Side-chain changes in a minibinder against a GntR-type protein

The target is an HTH gntR-type domain-containing protein from Coriobacteriales.

Target sequence: MPSSSYGSKNNKTASKPALHLQLASALREKIYKREWVPGQRIPSENTLVKRYGISRGTVRKALSALIEEGLLKSIHGSGTFVEDHAISHPAGERPISFAQSLSQQGKQFVTVVQDKQLLNATLQVATQLHIPVDSPVMFIRRIRLVADEPIMCQEGFYPLKECPGLDTVDFTSESAFDAVQECSGRNVKTSHMRYVARVAGDEHGSYLGVDATAPVLLLEQTILLDDDTPVEWSYTWFKAGQEIVGIATQER

Starting binder sequence: MSLKEQLKEVYLQIQEVLRKLREAGFKDEDLKKELKRLFKKFAKLAKEYGKEQGSPYYVAFSLNF

Folding the sequences together gives this model.
């Protein structure tokens, strides 16, 4: 077992992790690999003490860390359970708004519209949306909370000439796709997606309630209307513990 | 104070903490801890507000509604 002589000195990575961090890592892997499935009751503290040959205090620290990460919850008198927040987001079959995705999975959520601005498109935004530089765009940052915890932060740019009146829509009560279809008079058809595993960083870690070194999945997305006109360019920052699920079928 | 007024007050507190965090380069740990507390408080009030309104879904809330 790693000794405390390898202990961290604030931000050094040369030392071995403390035992509770090692246990937390092992249990986290069981959850991600679905050895422990969502909603399952995990072994008791006493059982974990016996299985891993470690103190009850160490076990409690590890479980507390996983509870604070949102992977486990403790139900007094009943035990510790894998959180049933495993949220599956579609990939590749057709575009779907994340609000619609959460609703379809029966998840209740709260949206904080943290920022909403009318801007002139920068070169980067204009390039991604296939519009002239300085064209009017709306930027919106939304933080979505499930079970009292932030789970994602979505930052999107929307071209206002292509979607007249979108800046007046209440994005807390409507899906962005529905709003875009109403304002543009056209249907959302295609999503181009790029996935990146990275650390949260200081800013988005703050939005997600995790530290800057926490792993996140970043999705860059361009949404196209049925005439291939771009209508959204966005980044969605997913807190760990969520999955993106796609089905690809090889056609003859 | 009504649940709706409490939600508005917590939302404004979230925005003020985020303004301060941005000025600090998002590196102030006390403000990050406060933000987490405020998010949890907002979500709980939003659930109570949804129940008070007889809605099966929690309503997203923004001052820009």
């Amino acid at each position: 077992m790693p000794s405390s002589s390898y202990g961290s000195k604030n931000n050094k990575t040369a030392s071995k992790p403390a035992l509770h961090l090692q246990l937390a890592s092992a249990l986290r892997e069981k959850i991600y690999k679905r050895e422990w499935v969502p909603g399952q009751r995990i072994p008791s503290e006493n059982t974990l003490v016996k299985r891993y040959g470690i103190s009850r205090g160490t076990v409690r620290k590890a479980l507390s860390a996983l509870i604070e990460e949102g992977l486990l919850k403790s139900i007094h008198g009943s035990g510790t359970f894998v959180e049933d927040h495993a949220i599956s987001h579609p990939a590749g079959e057709r575009p779907i708004s994340f609000a619609q995705s959460l609703s379809q999975q029966g998840k209740q959520f709260v949206t904080v519209v943290q920022d909403k601005q009318l801007l002139n498109a920068t070169l980067q935004v204009a390039t991604q949306l296939h519009i002239p530089v300085d064209s009017p765009v709306m930027f919106i940052r939304r933080i979505r909370l499930v079970a009292d915890e932030p789970i994602m932060c979505q930052e999107g740019f929307y071209p206002l000439k292509e979607c007249p009146g979108l800046d007046t829509v209440d994005f807390t009560s409507e899906s962005a796709f529905d709003a875009v279809q109403e304002c543009s008079g056209r249907n959302v058809k295609t999503s181009h997606m790029r996935y990146v595993a990275r650390v949260a960083g200081d800013e988005h870690g703050s939005y997600l309630g995790v530290d800057a070194t926490a792993p996140v999945l970043l999705l860059e997305q361009t949404i196209l209307l049925d005439d291939d006109t771009p209508v959204e360019w966005s980044y969605t920052w997913f807190k760990a513990g969520q999955e993106i699920v796609g089905i690809a079928t090889q056609e003859r | 104070m009504s649940l709706k007024e409490q939600l508005k007050e917590v939302y404004l507190q979230i925005q003020e903490v985020l303004r301060k965090l941005r000025e600090a380069g998002f590196k102030d740990e006390d403000l990050k801890k406060e933000l987490k507390r405020l998010f949890k408080k907002f979500a709980k009030l939003a659930k109570e507000y949804g129940k008070e309104q007889g809605s099966p879904y929690y309503v997203a809330f923004s001052l820009n509604f």

All structures and binding effects here are computed estimates awaiting experimental confirmation.

The first mutant changes binder leucine 18 to arginine, phenylalanine 26 to leucine and lysine 44 to alanine. Leu18 rests on target Gln114 and Tyr207, Phe26 on target Asp202, Glu203, Ser206 and Tyr207, and Lys44 on target Asp148. In silico, affinity falls far below that of the starting design, which remains the reference, the design on which the next mutant is built. No reliable binding pose emerges. Burying a charge or losing the aromatic ring could be responsible.

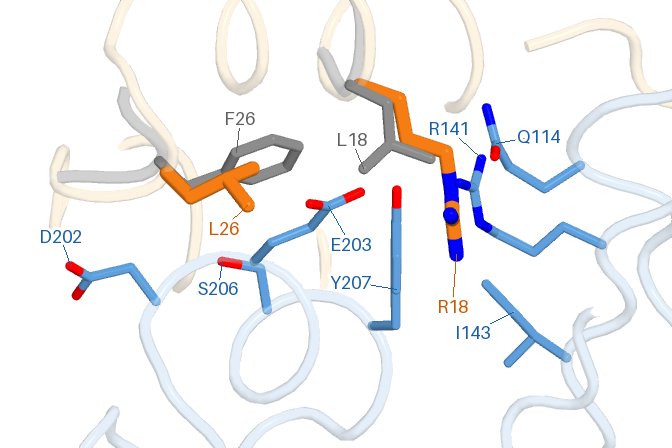
Leucine 18 to arginine and phenylalanine 26 to leucine are overlaid on the earlier pose, with old side chains gray, new ones orange and target residues, including Gln114, Asp202 and Tyr207, blue. Here and below, any dashes link polar atoms that lie close in one sampled model; some don't hold up in repeat predictions, and the text doesn't count them.

Binder alanine 24 changes to valine in the first helix, and tyrosine 57 to valine in the third. Ala24 has no lasting contact, while Tyr57 grazes target Gln108. Per the model, the pair probably enhances recognition, and this mutant becomes the reference. Val24 still lacks a partner and Val57 only brushes target Phe109, so the contacts do not explain the gain.

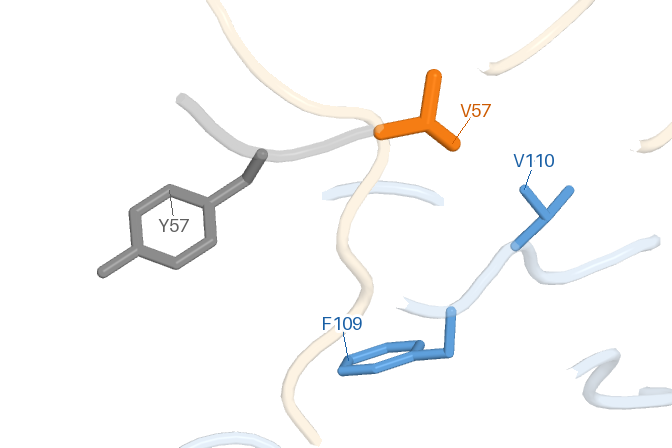
Tyrosine 57 to valine is shown near target Phe109 and Val110, with the old binder overlaid on the new pose.

Binder leucine 18, lying against target Gln114 and Tyr207, changes to valine. With this change, affinity is predicted to increase, and Val18 is kept. It touches the same residues, but the binder shifts: its Phe39 gains packing on target Val112, while its Gln15 loses packing on target Gln114. The shorter side chain may let the helices settle more favorably.

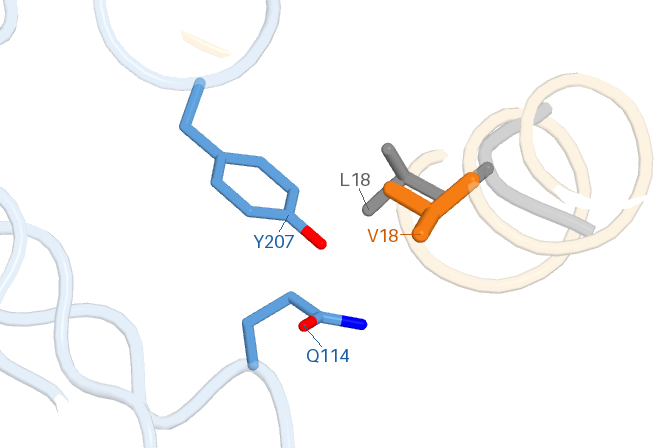
Leucine 18 to valine is shown beside target Gln114 and Tyr207.

Binder arginine 22 changes to isoleucine. From the first helix, the arginine forms a salt bridge with target Glu203 and a hydrogen bond to target Tyr207, though it lies near the like charge of target Arg141. There is reason to expect much weaker binding, and the reference stands. The mutant cannot be placed with confidence. Arginine's reach and polar bonds apparently outweigh any repulsion.

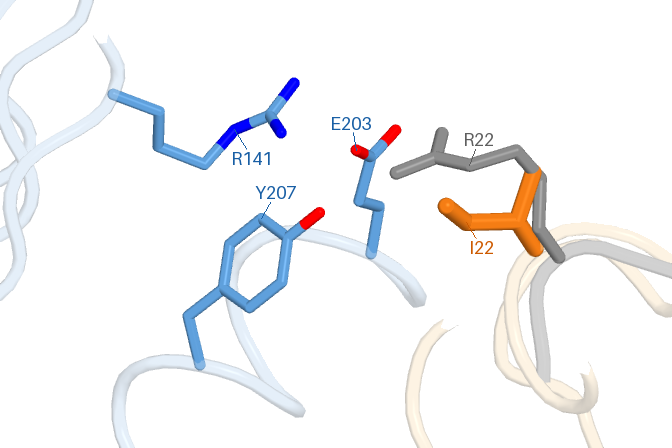
Arginine 22 to isoleucine is overlaid on the earlier pose near target Arg141, Glu203 and Tyr207.

The next mutant changes binder phenylalanine 39 to tyrosine, phenylalanine 61 to serine and phenylalanine 65 to leucine. Phe39, in the second helix, sits on target Val112, Ile143, Leu145 and Tyr207. Phe61 skims target Val113, and Phe65 has no stable contact. Computed affinity improves over the reference, and all three changes carry forward. Tyr39 keeps the packing and adds a hydrogen bond to target Gln114, while binder Arg22 moves its salt bridge from target Glu203 to Asp115. Since Ser61 and Leu65 make no lasting contacts, the tyrosine hydroxyl is a plausible contributor, though it is not tested alone.

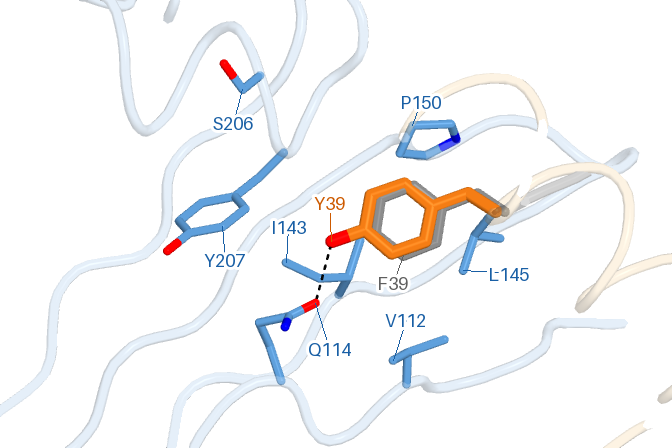
Phenylalanine 39 to tyrosine is shown among target Val112, Gln114, Ile143, Leu145 and Tyr207.

Binder valine 59, in the third helix and lightly touching target Thr172 and Ser173, changes to aspartate. The model suggests that recognition stays about the same, so the reference keeps valine. Asp59 rests against Thr172 but gains no salt bridge, which may be why it adds little.

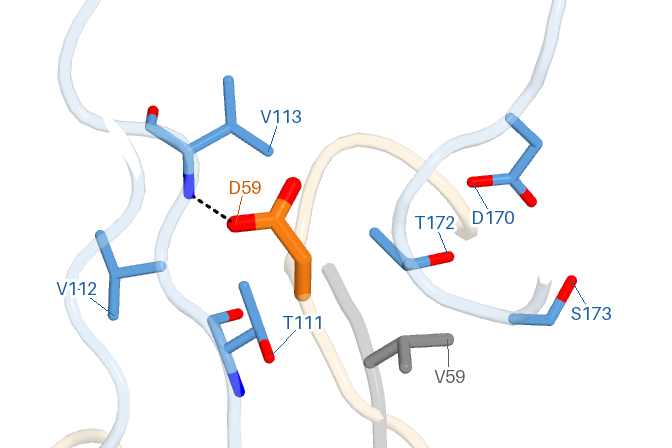
Valine 59 to aspartate is shown near target Asp170, Thr172 and Ser173.

Binder phenylalanine 26 changes to glutamine, and tyrosine 58 to phenylalanine. From its loop, Phe26 covers target Asp202, Glu203, Ser206 and Tyr207, whereas Tyr58 only grazes target Gln108, Phe109 and Thr111. With both changes, affinity is expected to decrease sharply, and neither is kept. No dependable pose is found. Losing the broad ring at 26 seems a likelier cause than losing the hydroxyl at 58.

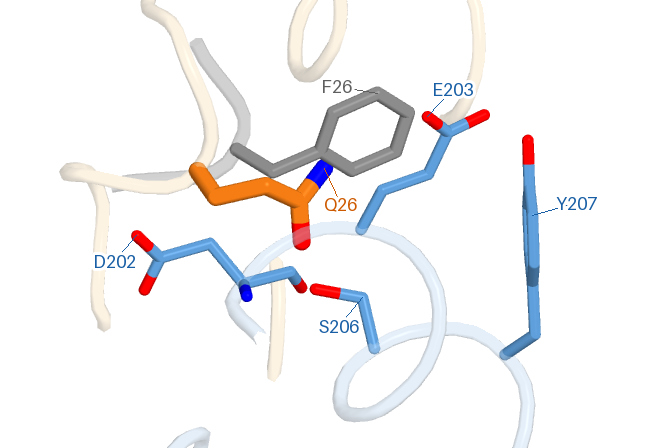
Phenylalanine 26 to glutamine is overlaid on the earlier pose beside target Asp202, Glu203, Ser206 and Tyr207.

Another mutant changes binder lysine 27 to tyrosine, alanine 46 to histidine and serine 61 to tyrosine. Lys27 forms a salt bridge with target Asp202, Ala46 lies on target Val110, and Ser61 has no steady partner. There are grounds to expect far weaker binding, and the reference is retained. Tyr27 touches Asp202 without pairing charges, His46 stays on Val110, Tyr61 brushes target Val113, and binder Ala43 leaves target Leu145. The lost salt bridge and crowding at 46 may both contribute.

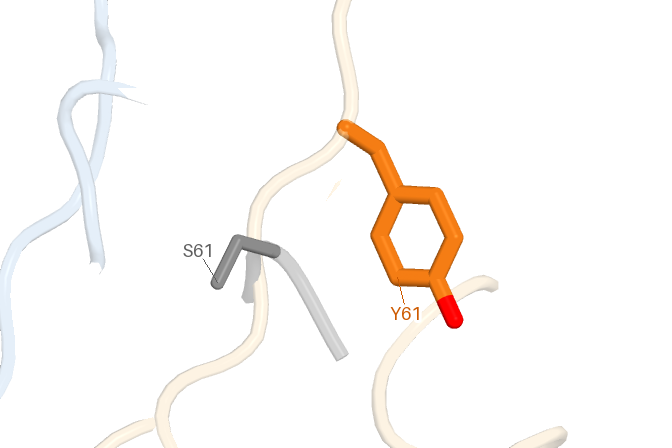
Serine 61 to tyrosine is shown with the old binder overlaid on the new pose and no target residue near enough to draw.

Binder valine 59 again changes to aspartate, now alongside serine 62 to asparagine. Val59 skims target Thr172 and Ser173, and Ser62 has no lasting contact. In silico, affinity is on par with the reference, which stays. Asn62 hydrogen-bonds to target Asp170, while Asp59 lies against target Val113 and Thr172, close to that same acid. Repulsion may offset the new bond, or the bond may be worth little.

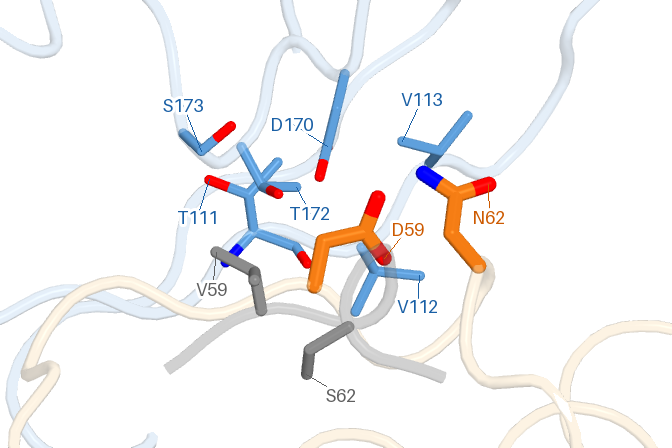
Valine 59 to aspartate and serine 62 to asparagine are shown near target Val113, Asp170 and Thr172.

Binder serine 55 changes to isoleucine, tyrosine 58 to glutamate and serine 62 to asparagine. Of these, only Tyr58 meets the target, lightly, at Gln108, Phe109 and Thr111. According to the model, recognition probably improves, and this mutant becomes the reference. Glu58 lies against target Phe109, Asn62 rests on and hydrogen-bonds to target Asp170, and Ile55 has no stable partner. Binder Val57 now packs against target Gln108 and binder Ser61 bonds to the backbone of target Thr111, although binder Ala43 loses target Leu145. The third helix may be better seated, but no single change can take the credit.

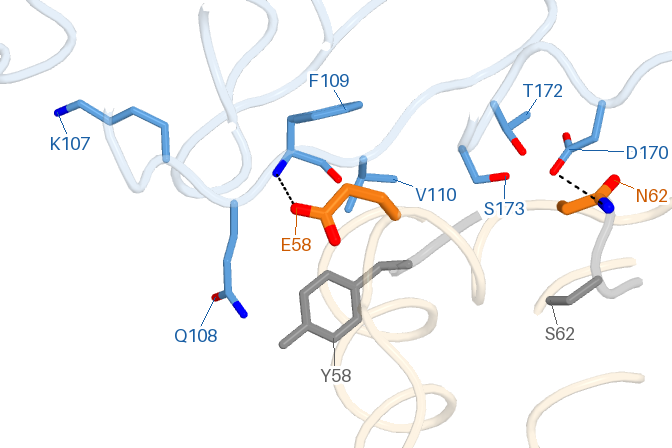
Tyrosine 58 to glutamate and serine 62 to asparagine are shown with target Gln108, Phe109 and Asp170.

The next mutant changes binder valine 18 to phenylalanine, tyrosine 39 to leucine and glutamate 58 to tyrosine. Val18 touches target Gln114 and Tyr207, Tyr39 covers the hydrophobic patch around target Ile143 and bonds to Gln114, and Glu58 meets target Phe109. With these changes, predicted affinity decreases, and none is adopted. Phe18 additionally reaches Ile143, and Tyr58 adds a backbone bond to Phe109 and contact with target Ser173, but Leu39 scarcely reaches the patch. Binder Gln15 loses a bond to Gln114, and binder Arg22 trades target Asp115 and Tyr207 for Glu203. More bulk at 18 and less at 39 may unsettle this shared site.

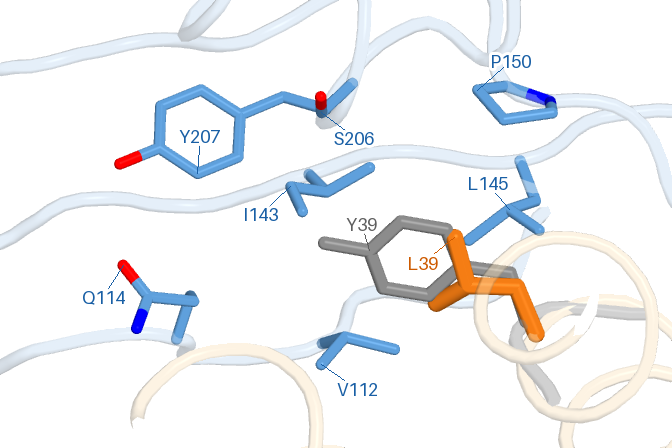
Tyrosine 39 to leucine is shown among target Val112, Gln114, Ile143, Leu145 and Tyr207.

Binder valine 18, on target Gln114 and Tyr207, changes back to leucine, while glutamate 58, on target Phe109, changes to aspartate. Binding is expected to be much weaker, so the reference holds. Leu18 keeps both neighbors, but the shorter Asp58 touches target Ser173 instead of Phe109. Binder Gln15 again loses a bond to Gln114, and binder Arg22 loses target Asp115 and Tyr207. These losses accompany both enlargements of Val18, suggesting that bulk there displaces the first helix, though position 58 also changes each time.

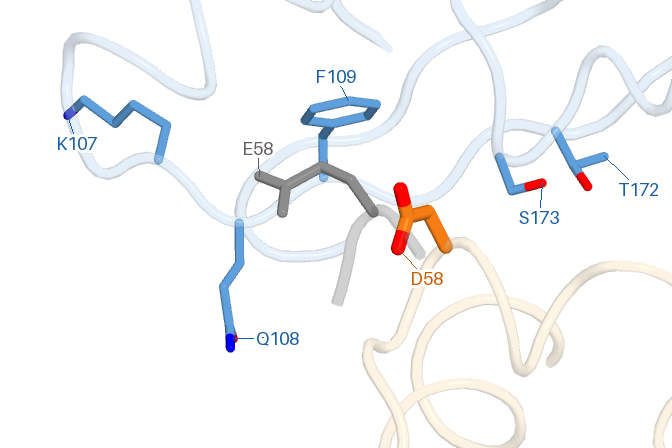
Glutamate 58 to aspartate is shown near target Phe109 and Ser173.

Binder glutamate 58 changes to tyrosine, serine 61 to tyrosine and asparagine 62 to glycine. The old residues engage target Phe109, the Thr111 backbone and Asp170, respectively. Computed affinity declines relative to the reference, which is kept. Tyr58 adds a backbone bond to Phe109, the Tyr61 backbone bonds to target Thr172, and Gly62 just brushes Thr172. These contacts apparently do not make up for the lost hydrogen bonds to Thr111 and Asp170.

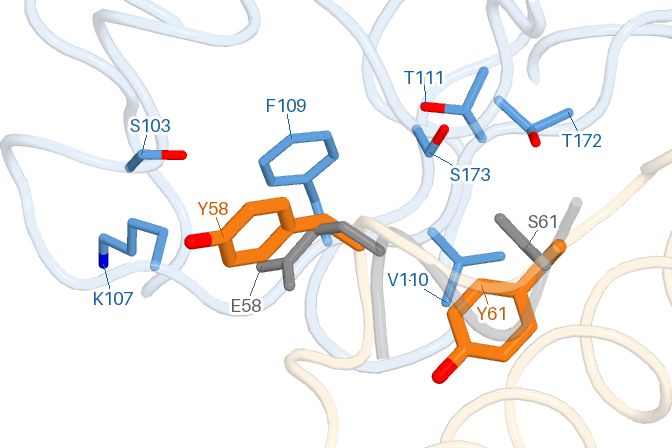
Glutamate 58 to tyrosine and serine 61 to tyrosine are shown near target Phe109, Thr111 and Thr172.

Binder tyrosine 39 changes to glutamate, and valine 59 to lysine. Tyr39 spans target Val112, Ile143, Leu145 and Tyr207 and bonds to target Gln114, while Val59 grazes target Ser173. Per the model, the pair probably impairs recognition severely, and it is dropped. No trustworthy pose results. Replacing a ring with a charge on a hydrophobic patch is the likelier cause, since a carboxylate is costly to strip of water.

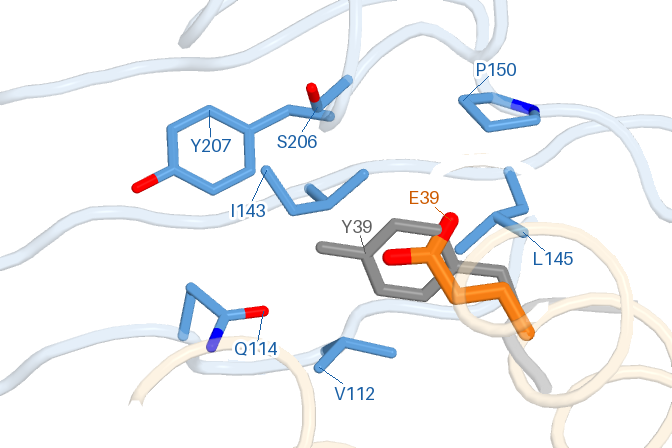
Tyrosine 39 to glutamate is overlaid on the earlier pose among target Val112, Ile143, Leu145 and Tyr207.

In the loop after the binder's first helix, glycine 25 changes to leucine and phenylalanine 26 to histidine. Gly25 skims target Asp202, and Phe26 lies along the target helix bearing Asp202 and Tyr207. With this pair, affinity is predicted to fall steeply, and the reference stands. The binder's placement is uncertain. The loop may need glycine's flexibility, a more hydrophobic ring than histidine's, or both.

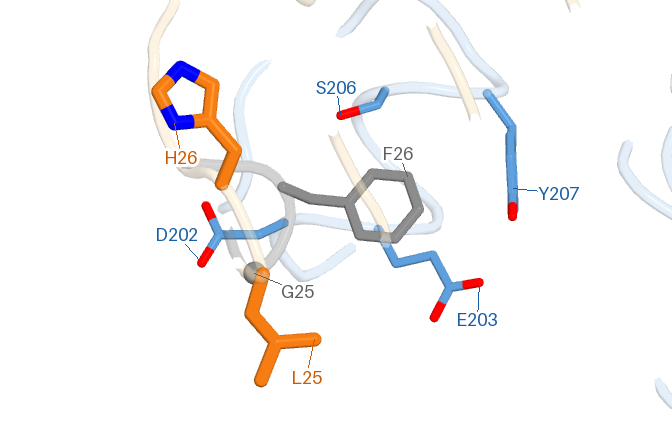
Glycine 25 to leucine and phenylalanine 26 to histidine are overlaid on the earlier pose beside target Asp202, Glu203, Ser206 and Tyr207.

In the binder's second helix, lysine 36 changes to arginine and lysine 40 to tryptophan. Lys36 brushes target Glu149 and Gly209, while Lys40 rests on target Asp148 and forms a salt bridge with Glu149. There is reason to expect neither stronger nor weaker binding, and both lysines stay. Arg36 settles on Gly209, Trp40 only grazes the two acids, and binder Ala43 leaves target Val110. A new salt bridge from binder Lys44 to Asp148 may compensate.

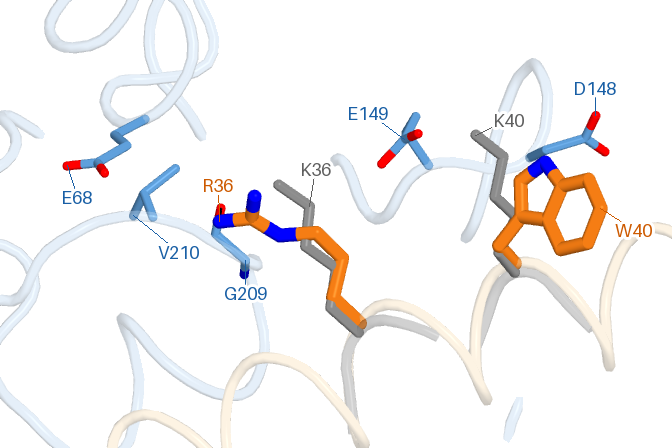
Lysine 36 to arginine and lysine 40 to tryptophan are shown near target Asp148, Glu149 and Gly209.

Binder glutamine 15, which hydrogen-bonds from the first helix to the backbone and side chain of target Gln114, changes to methionine. In silico, affinity roughly matches the reference, which keeps glutamine. Met15 lies against Gln114, so packing can apparently stand in for these bonds.

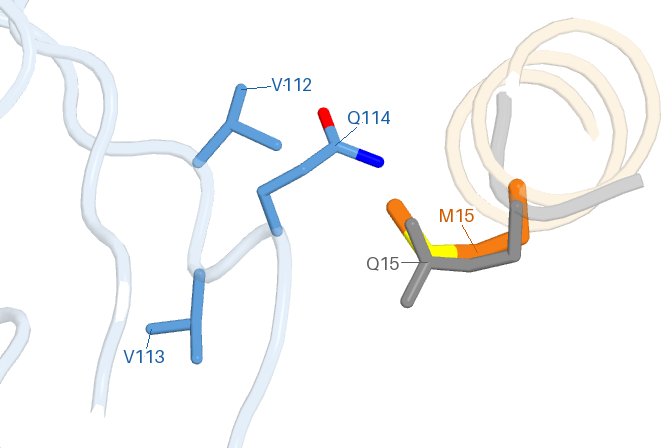
Glutamine 15 to methionine is shown beside target Val112, Val113 and Gln114.

The best design overall carries Val18, Val24, Tyr39, Ile55, Val57, Glu58, Ser61, Asn62 and Leu65. Its interface is modelled with confidence, and it is predicted to bind far better than the starting design.

Final binder sequence: MSLKEQLKEVYLQIQEVVRKLREVGFKDEDLKKELKRLYKKFAKLAKEYGKEQGIPVEVASNLNL

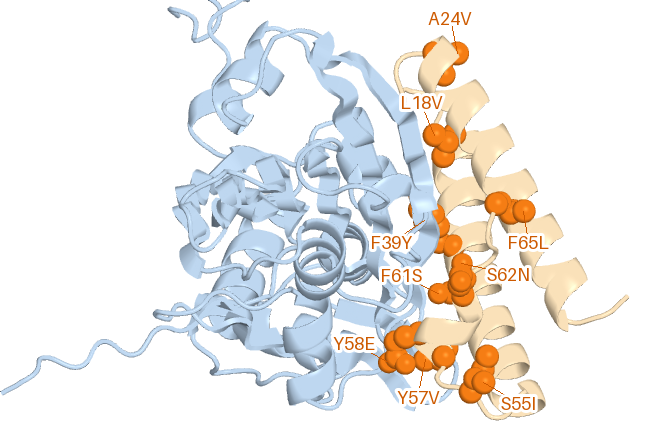
The final complex is shown with the target pale blue, the binder pale orange and side chains that differ from the start as orange spheres.

The predictions favor a binder with compact valine at 18 against target Gln114 and Tyr207, and arginine at 22 reaching Tyr207 and a nearby acid. Single changes support both choices. Combined changes point to an aromatic ring at binder position 39, preferably tyrosine, over target Val112, Ile143 and Leu145, and to phenylalanine at 26 along the target helix bearing Tyr207. More tentatively, they favor binder Lys27 beside target Asp202, a small residue at binder position 46, and binder Glu58, Ser61 and Asn62 facing target Phe109, Thr111 and Asp170. Binder positions 15, 36, 40 and 59 tolerate some substitution. The predictions argue against bulk or charge at 18, isoleucine at 22, replacing the phenylalanine at 26, and a smaller or acidic side chain at 39.